Target, a DUF4325 domain-containing protein from an unclassified Pseudoalteromonas: MFKKLSKDFSKIPFGRSKIDGKDNGTKFREVHLRKWVSDCLASDEHLELDLNDLDIPMTSSFMEESFGGLIRFGYVEKADLLRILKLKSDDMSYIYEINEYISNAIQDPSAIKYDM

Starting binder, a nanobody of 122 residues: QVQLVESGGGVVQAGGSLRLSCAASGSISNILLMAWYRQAPGNVRRLVAAILVETNGTNYEDSVRGRFTISRDNAENTVSLQMNSLKPEDTAIYYCNVYKLRSGTRDVSTSWGQGTQVTVSS

A model of the two together, with the target as the first chain:
Amino acid sequence: MFKKLSKDFSKIPFGRSKIDGKDNGTKFREVHLRKWVSDCLASDEHLELDLNDLDIPMTSSFMEESFGGLIRFGYVEKADLLRILKLKSDDMSYIYEINEYISNAIQDPSAIKYDM
Amino acid sequence: QVQLVESGGGVVQAGGSLRLSCAASGSISNILLMAWYRQAPGNVRRLVAAILVETNGTNYEDSVRGRFTISRDNAENTVSLQMNSLKPEDTAIYYCNVYKLRSGTRDVSTSWGQGTQVTVSS
Repeated sequence: MFKKLSKDFSKIPFGRSKIDGKDNGTKFREVHLRKWVSDCLASDEHLELDLNDLDIPMTSSFMEESFGGLIRFGYVEKADLLRILKLKSDDMSYIYEINEYISNAIQDPSAIKYDM
Repeated sequence: QVQLVESGGGVVQAGGSLRLSCAASGSISNILLMAWYRQAPGNVRRLVAAILVETNGTNYEDSVRGRFTISRDNAENTVSLQMNSLKPEDTAIYYCNVYKLRSGTRDVSTSWGQGTQVTVSS
């Protein structure tokens, strides 16, 4: 499965909730990323996600809410996500930062889901 | 096309505070994001804080969260960075940065200030 963040979601992804930005990390996770991950797990294929061609820099709150949130809300196991997710970025720092958020995330039954 | 002028840098003792300011002028329509970056000696330039113009939503690097506050004045197209509880590792050149859409195109342009030095002595 191939997806491009700037095409399949937004050129200006930002923040955690609708207060932060229209195209925020909770919206990306709940409306798009969660389903893409679930479909790839069911078919045992990779999710190739291209992070290039954004109009703004990708920021820490968007990356953490989107990808760390998959683990925090129990939508996917950490090992499974790291196995299926293939990130493409000319700026390798985004790949490192997202992988850190996934690796450090812990499922949290008390976690608060923000407004999209 | 966008001119950015930083002010407010200087020398301060650890635990002190500084307020950086950046005024944007020129072709300032269609600004998407205003941000502060910093570059310490021997390191790459890194994003410190950003504010999305559409919503005034903010983002912070983890090492400054709770200590630094980014804010924007709509009337003057000014972005500020309030820096509290300063540490020696905050010593860097701080750069104002703007992302905007060019008029009539989908092309994004970025603009940078010349930078302002912040030095935190122990």

The site is mostly loops. The target offers nonpolar surface at Phe14, Ile56 and Pro57, polar groups at Thr59 and the helical Ser60 and Ser61, and charges at Lys11, Asp20 and Asp55. The nanobody, numbered sequentially along its chain, meets it mainly through its three CDR loops. Every structure and binding effect described here is a computed prediction, not a measurement. Mutations are always in the binder, and the starting design is the initial running best.

Leu32Val/Asn59Phe/Arg106Leu changes all three CDRs. Leu32 packs against target Ile56, and Arg106 forms a salt bridge with target Asp55. Asn59 rests on target Phe14 and Thr59 and hydrogen-bonds to Ser60 and Ser61. The mutant underperforms badly in silico, and no reliable pose emerges. Phenylalanine and leucine cannot reproduce those polar contacts, but the loss cannot be assigned to one mutation.

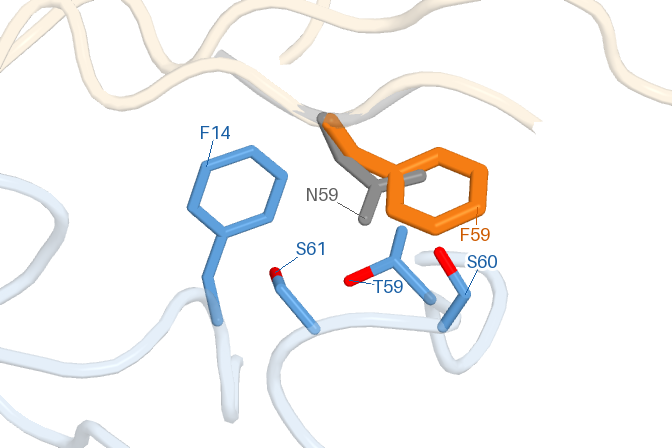
Asn59Phe on the earlier pose by target Phe14, Thr59, Ser60 and Ser61, with the old side chain gray, the new one orange and target residues blue. Throughout, dashed lines are the polar contacts of just the one model drawn; the discussion ignores those that don't recur across predictions.

Glu54Leu/Thr55Val/Arg106Val replaces the same arginine and two CDR2 residues. Glu54 grazes target Ile12 and Lys22, while Thr55 lies against target Asp20 and hydrogen-bonds to its backbone. Predicted binding is far weaker, with the complex left uncertain. Stripping out two charges and a hydroxyl probably suits these polar surroundings poorly.

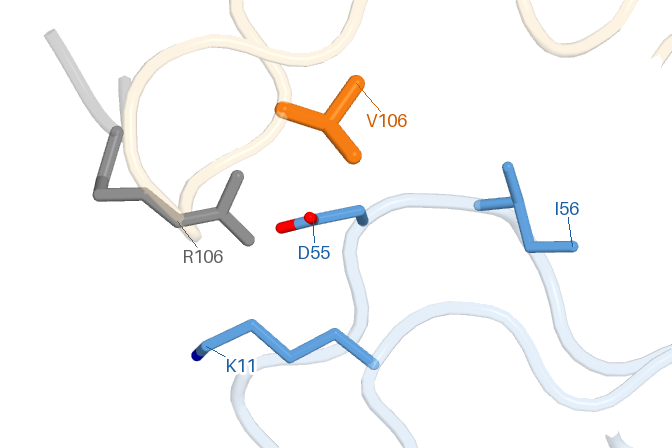
Arg106Val on the earlier pose, with target Lys11, Asp55 and Ile56.

Thr55Ser/Asn59His/Leu101Arg alters the residues that hydrogen-bond to target Asp20 and the serines, plus a CDR3 leucine that only brushes target Asp55. It outperforms the start in silico and becomes the running best, carrying all three mutations forward. Ser55 keeps the backbone hydrogen bond. His59 packs against target Phe14, Thr59 and Ser60 and hydrogen-bonds to Ser61. Arg101 takes over the salt bridge to Asp55, leaving binder Arg106 in faint contact with target Lys11. The new charge pair and the ring packing may both help, though neither is tested alone.

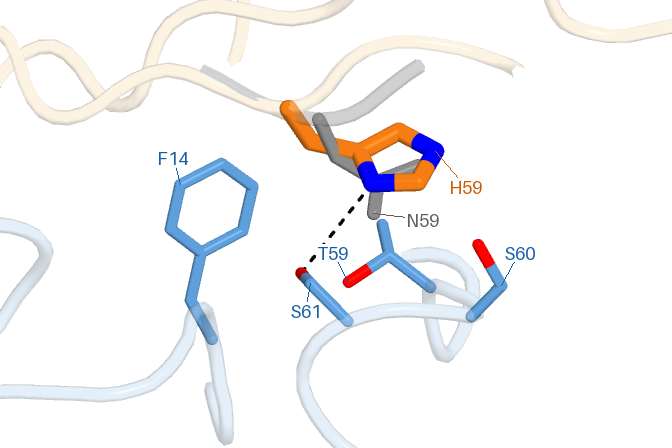
Asn59His with target Phe14, Thr59, Ser60 and Ser61.

Ser55Lys/Thr58Asp/Arg101Asn replaces the serine bonded to target Asp20, a CDR2 threonine skimming target Phe14 and Asp20, and the arginine paired with target Asp55. The combination is computed to be strongly unfavorable and yields no dependable structure. Asparagine cannot form a salt bridge, and an aspartate near Asp20 may be repelled.

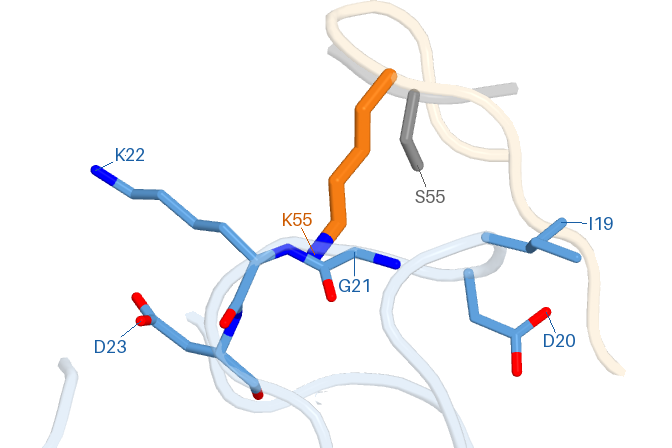
Ser55Lys on the earlier pose, beside target Ile19 through Asp23.

Leu33Trp/Ala50Phe/Tyr99Ile reworks the nonpolar contacts. Leu33 spans target Phe14, Ile56 and Pro57, Ala50 sits against Phe14, and Tyr99 covers Ile56 and Pro57. This mutant is predicted to bind much more weakly and cannot be placed with confidence. Two large rings may overcrowd Phe14, while isoleucine lacks the reach of tyrosine.

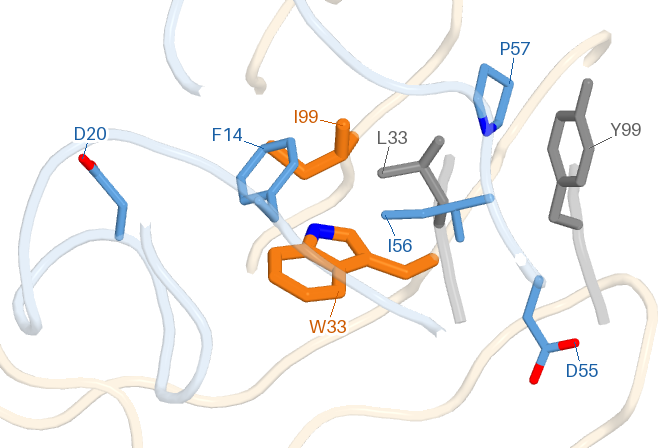
Leu33Trp and Tyr99Ile with target Phe14, Asp20, Asp55, Ile56 and Pro57.

Tyr99Asp/Arg101Pro/Arg106Tyr stays within CDR3, where the old residues contact target Ile56 and Pro57, Asp55, and marginally Lys11, respectively. In silico it underperforms by a wide margin, without a settled binding mode. Likely costs include a charge against nonpolar surface, the missing salt bridge and a proline constraining the loop.

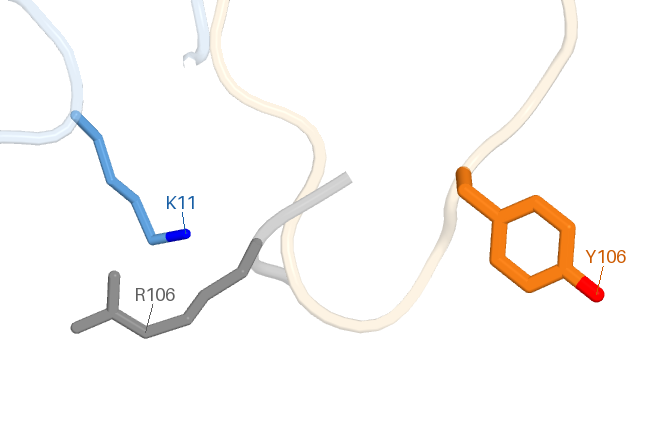
Arg106Tyr on the earlier pose, near target Lys11.

Leu33Pro/Leu52His/Ser55Gln exchanges two leucines that pack against target Phe14, along with the serine at target Asp20. The computed effect is very unfavorable, and the binder's position is unresolved. Proline could distort the backbone, histidine makes the contact with Phe14 more polar, and glutamine may be too long for the serine's hydrogen bond.

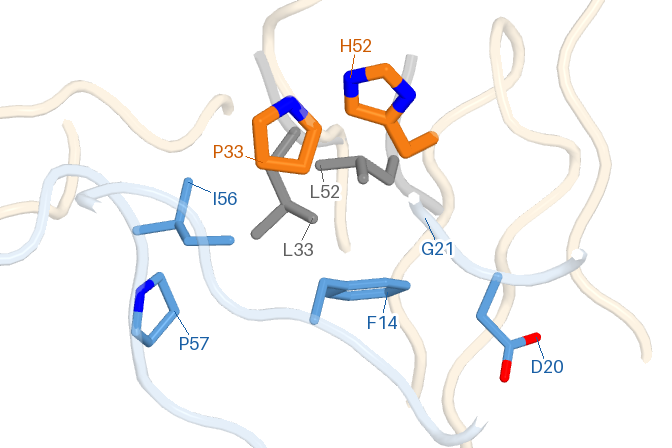
Leu52His and Leu33Pro on the earlier pose, with target Phe14, Asp20, Gly21, Ile56 and Pro57.

Leu33Val/Tyr99Ser/Val108Ala shortens both side chains that meet target Pro57, and a CDR3 valine resting on target Asp55. Binding is predicted to weaken greatly. In a shifted pose, Val33 retains only Ile56 and Ser99 hardly reaches the target, although Ala108 still lies against Asp55. The smaller residues seem to leave the nonpolar patch underfilled.

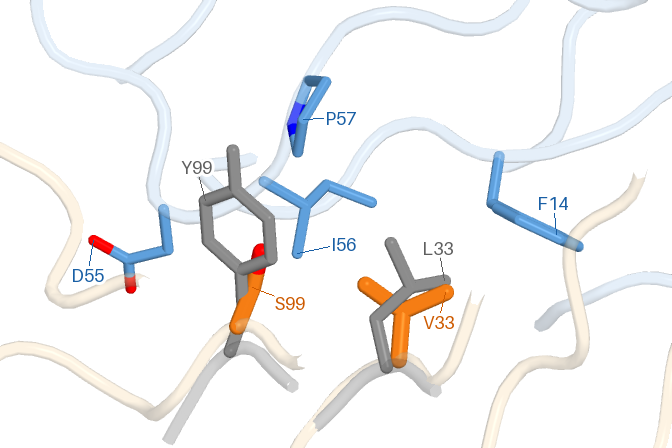
Leu33Val and Tyr99Ser with target Phe14, Asp55, Ile56 and Pro57.

Gly57Leu adds a side chain in CDR2, where the glycine lightly touches target Phe14, Ile19 and Asp20. It falls far short of the running best in silico, giving no credible pose. There may be no room for leucine, or the loop may need backbone angles that glycine adopts most easily.

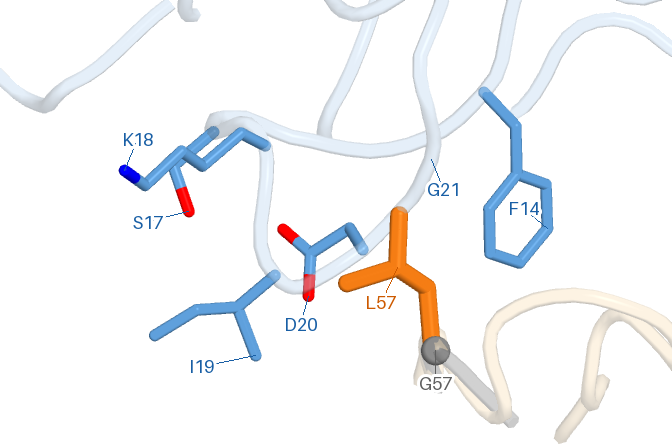
Gly57Leu on the earlier pose, with target Phe14 and Ser17 through Gly21.

His59Ile replaces the ring that lies against target Phe14, Thr59 and Ser60 and hydrogen-bonds to Ser61. The mutation is computed to be highly unfavorable, and the docking becomes unreliable. Asparagine and histidine both offer a flat polar group to the serines, whereas isoleucine and the earlier phenylalanine do not, so side-chain hydrogen bonding probably matters here.

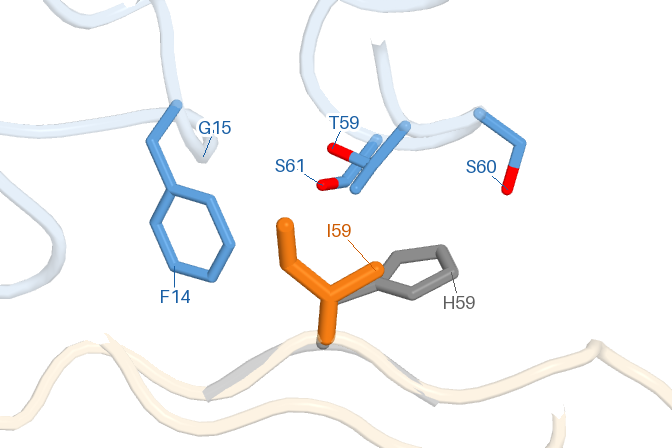
His59Ile on the earlier pose, with target Phe14, Gly15, Thr59, Ser60 and Ser61.

Arg106Glu reverses the charge of a CDR3 residue that now only grazes target Lys11. The mutant is predicted to bind more tightly and becomes the running best, so Glu106 is carried forward. The glutamate forms a salt bridge with Lys11. With binder Arg101 already serving target Asp55, this swap plausibly turns a repulsion into an attraction at little cost.

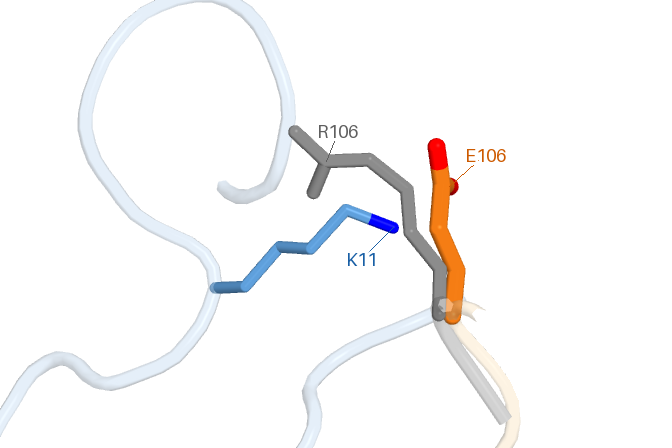
Arg106Glu with target Lys11.

Glu54Ala trims the CDR2 glutamate at the fringe of target Ile12 and Lys22. It underperforms severely in silico, and no trustworthy complex results. Such light contacts do not explain so large a loss, though longer-range attraction to Lys22 could contribute.

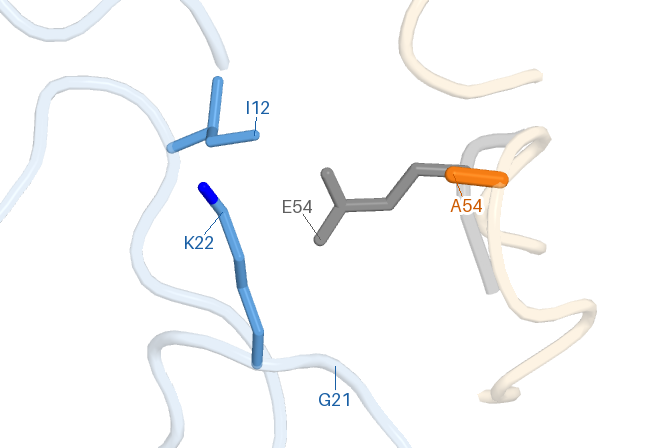
Glu54Ala on the earlier pose, with target Ile12, Gly21 and Lys22.

Tyr99Leu puts an aliphatic side chain in place of the ring covering target Ile56 and Pro57. Predicted binding is much weaker. Leu99 packs only against Ile56, and the effect spreads to CDR1, where binder Leu32 loses Ile56 and binder Leu33 loses Pro57. The tyrosine appears to help seat the whole nonpolar cluster, which hydrophobicity alone does not achieve.

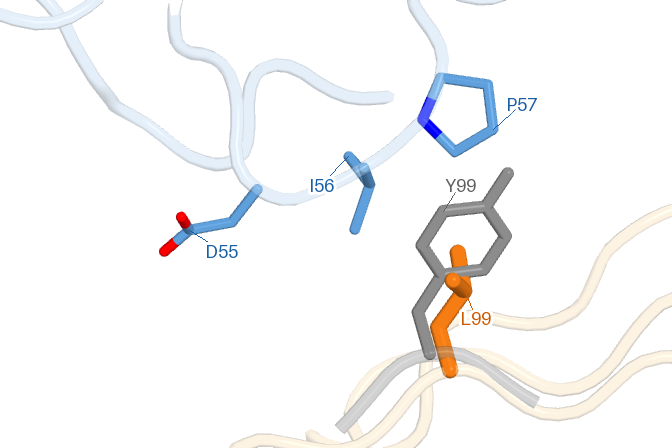
Tyr99Leu with target Asp55, Ile56 and Pro57.

Leu33Met/Glu54Pro/Tyr99Thr changes the leucine and tyrosine that share target Ile56 and Pro57, plus the glutamate near target Lys22. Together they are computed to be deeply unfavorable. Met33 preserves the leucine's contacts, but Pro54 makes no lasting contact and Thr99 only skims Asp55, Ile56 and Pro57. Positions 54 and 99 are the likelier causes, since each has also suffered from a single substitution.

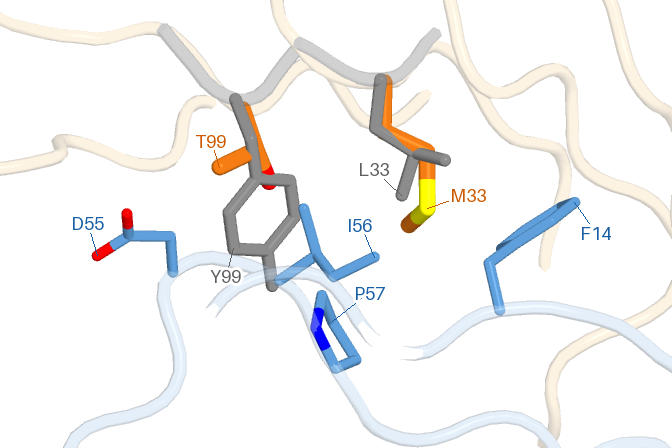
Leu33Met and Tyr99Thr with target Phe14, Asp55, Ile56 and Pro57.

Ser55Lys, this time alone, replaces the hydroxyl bonded to the backbone of target Asp20. The mutant is predicted to bind far more weakly, with no clear pose. A lysine near an aspartate looks attractive, but the existing bond is to the main chain, and a long side chain probably cannot fit that close approach.

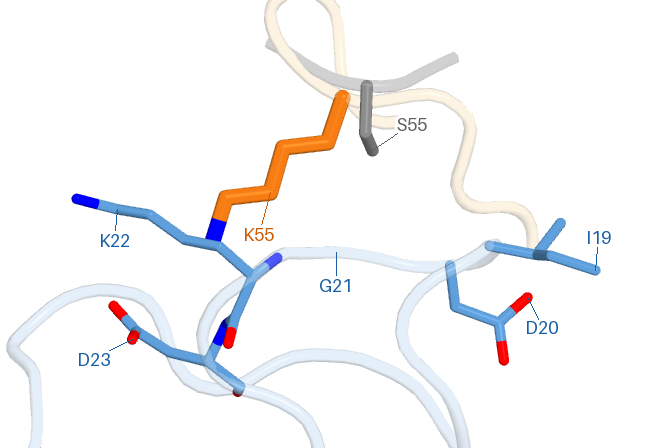
Ser55Lys on the earlier pose, next to target Ile19 through Asp23.

Leu32Ile moves a branch point in the CDR1 side chain that packs against target Ile56. The in silico result is a steep decline, with the binding mode in doubt. The contacts offer no clear explanation. Isoleucine and the earlier valine both branch next to the backbone, which may disturb the loop or its fit.

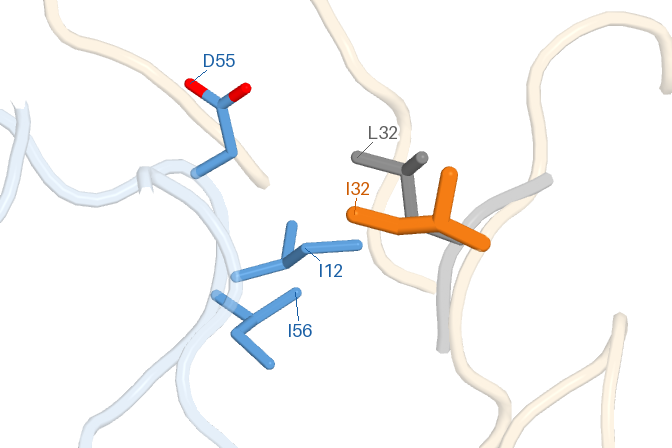
Leu32Ile on the earlier pose, with target Ile12, Asp55 and Ile56.

Leu33Gln/Leu52Phe/Tyr99Leu substitutes three residues that together cover target Phe14, Ile56 and Pro57. It underperforms heavily in silico. The binder adopts a different pose, with Gln33 against Phe14, Phe52 against Phe14 and Asp20, and Leu99 against Ile56. None of them packs against Pro57. Tyr99Leu is damaging by itself, so the other two mutations cannot be judged.

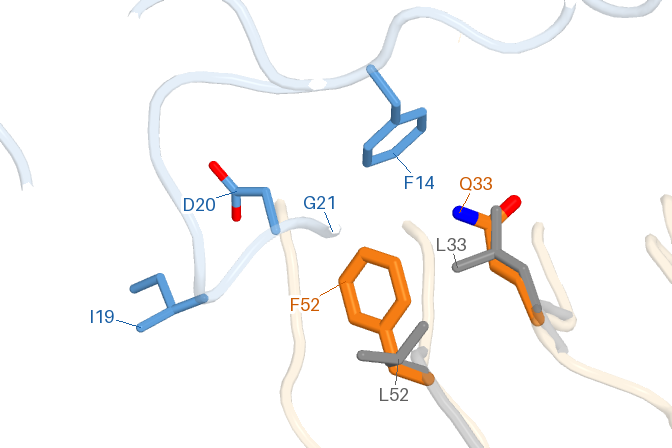
Leu52Phe and Leu33Gln, with the old binder laid onto the new pose, by target Phe14, Ile19, Asp20 and Gly21.

Val108Tyr enlarges the CDR3 residue that rests against target Asp55. The change is computed to be sharply unfavorable. Tyr108 finds no consistent contact with the target, which suggests that the ring cannot occupy the space the valine uses.

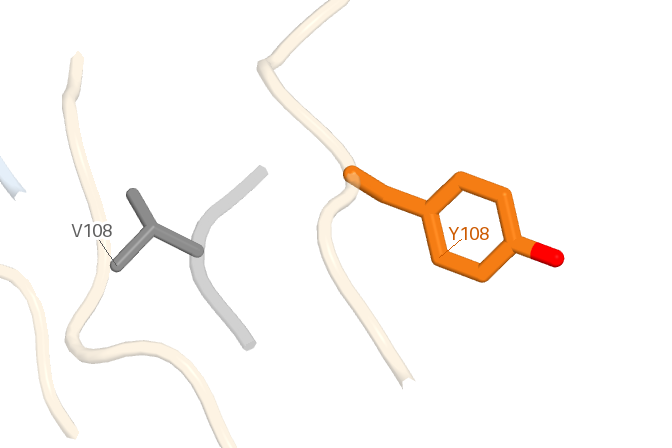
Val108Tyr, with the old binder laid onto the new pose and no target residue close enough to draw.

Ser55Arg places a long, charged side chain where serine hydrogen-bonds to the backbone of target Asp20. Much weaker binding is predicted. The pose moves, and Arg55 merely brushes target Pro57, Asp91 and Tyr94. As with lysine, the side chain is probably too large for the original site.

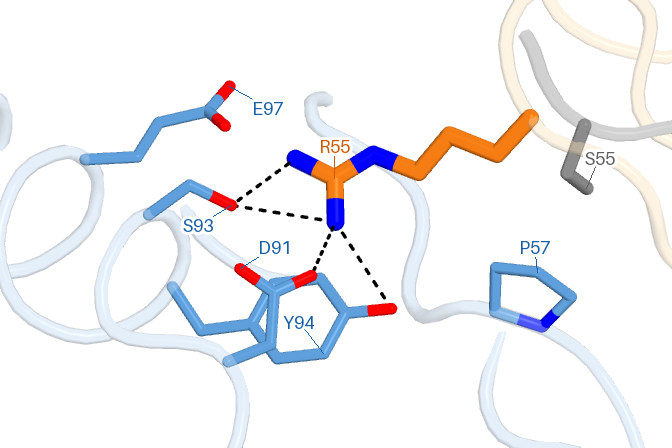
Ser55Arg, with the old binder laid onto the new pose, by target Pro57, Asp91, Ser93, Tyr94 and Glu97.

The best design overall is Thr55Ser/Asn59His/Leu101Arg/Arg106Glu, which far outperforms the start in silico and has a confidently modelled interface. Its sequence: QVQLVESGGGVVQAGGSLRLSCAASGSISNILLMAWYRQAPGNVRRLVAAILVESNGTHYEDSVRGRFTISRDNAENTVSLQMNSLKPEDTAIYYCNVYKRRSGTEDVSTSWGQGTQVTVSS

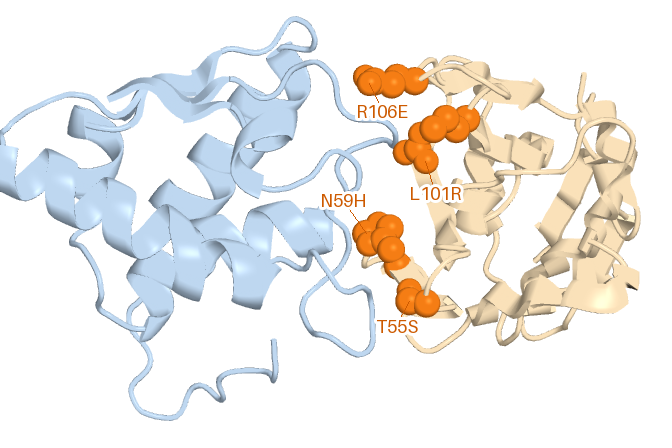
The final complex, with the target pale blue, the binder pale orange and side chains that differ from the start as orange spheres.

The predictions favor a closely fitted nonpolar core over target Phe14, Ile56 and Pro57, supplied by binder Leu32, Leu33, Ala50, Leu52 and Tyr99. Single mutations support keeping leucine at 32 and the aromatic ring at 99. The other three positions change only in combinations, so their preferences are less certain.

Around that core, the predictions favor a small hydroxyl residue at binder position 55 for the backbone of target Asp20, and a flat hydrogen-bonding side chain such as histidine at 59 for the serines. They also favor complementary charges in CDR3, with Arg101 facing target Asp55 and Glu106 facing target Lys11. The changes to avoid are long basic residues at 55, purely nonpolar ones at 59, and added bulk at Gly57 or Val108. Light contact is no sign that a position is free to change, since replacing either Glu54 or Gly57 alone carries a large predicted cost.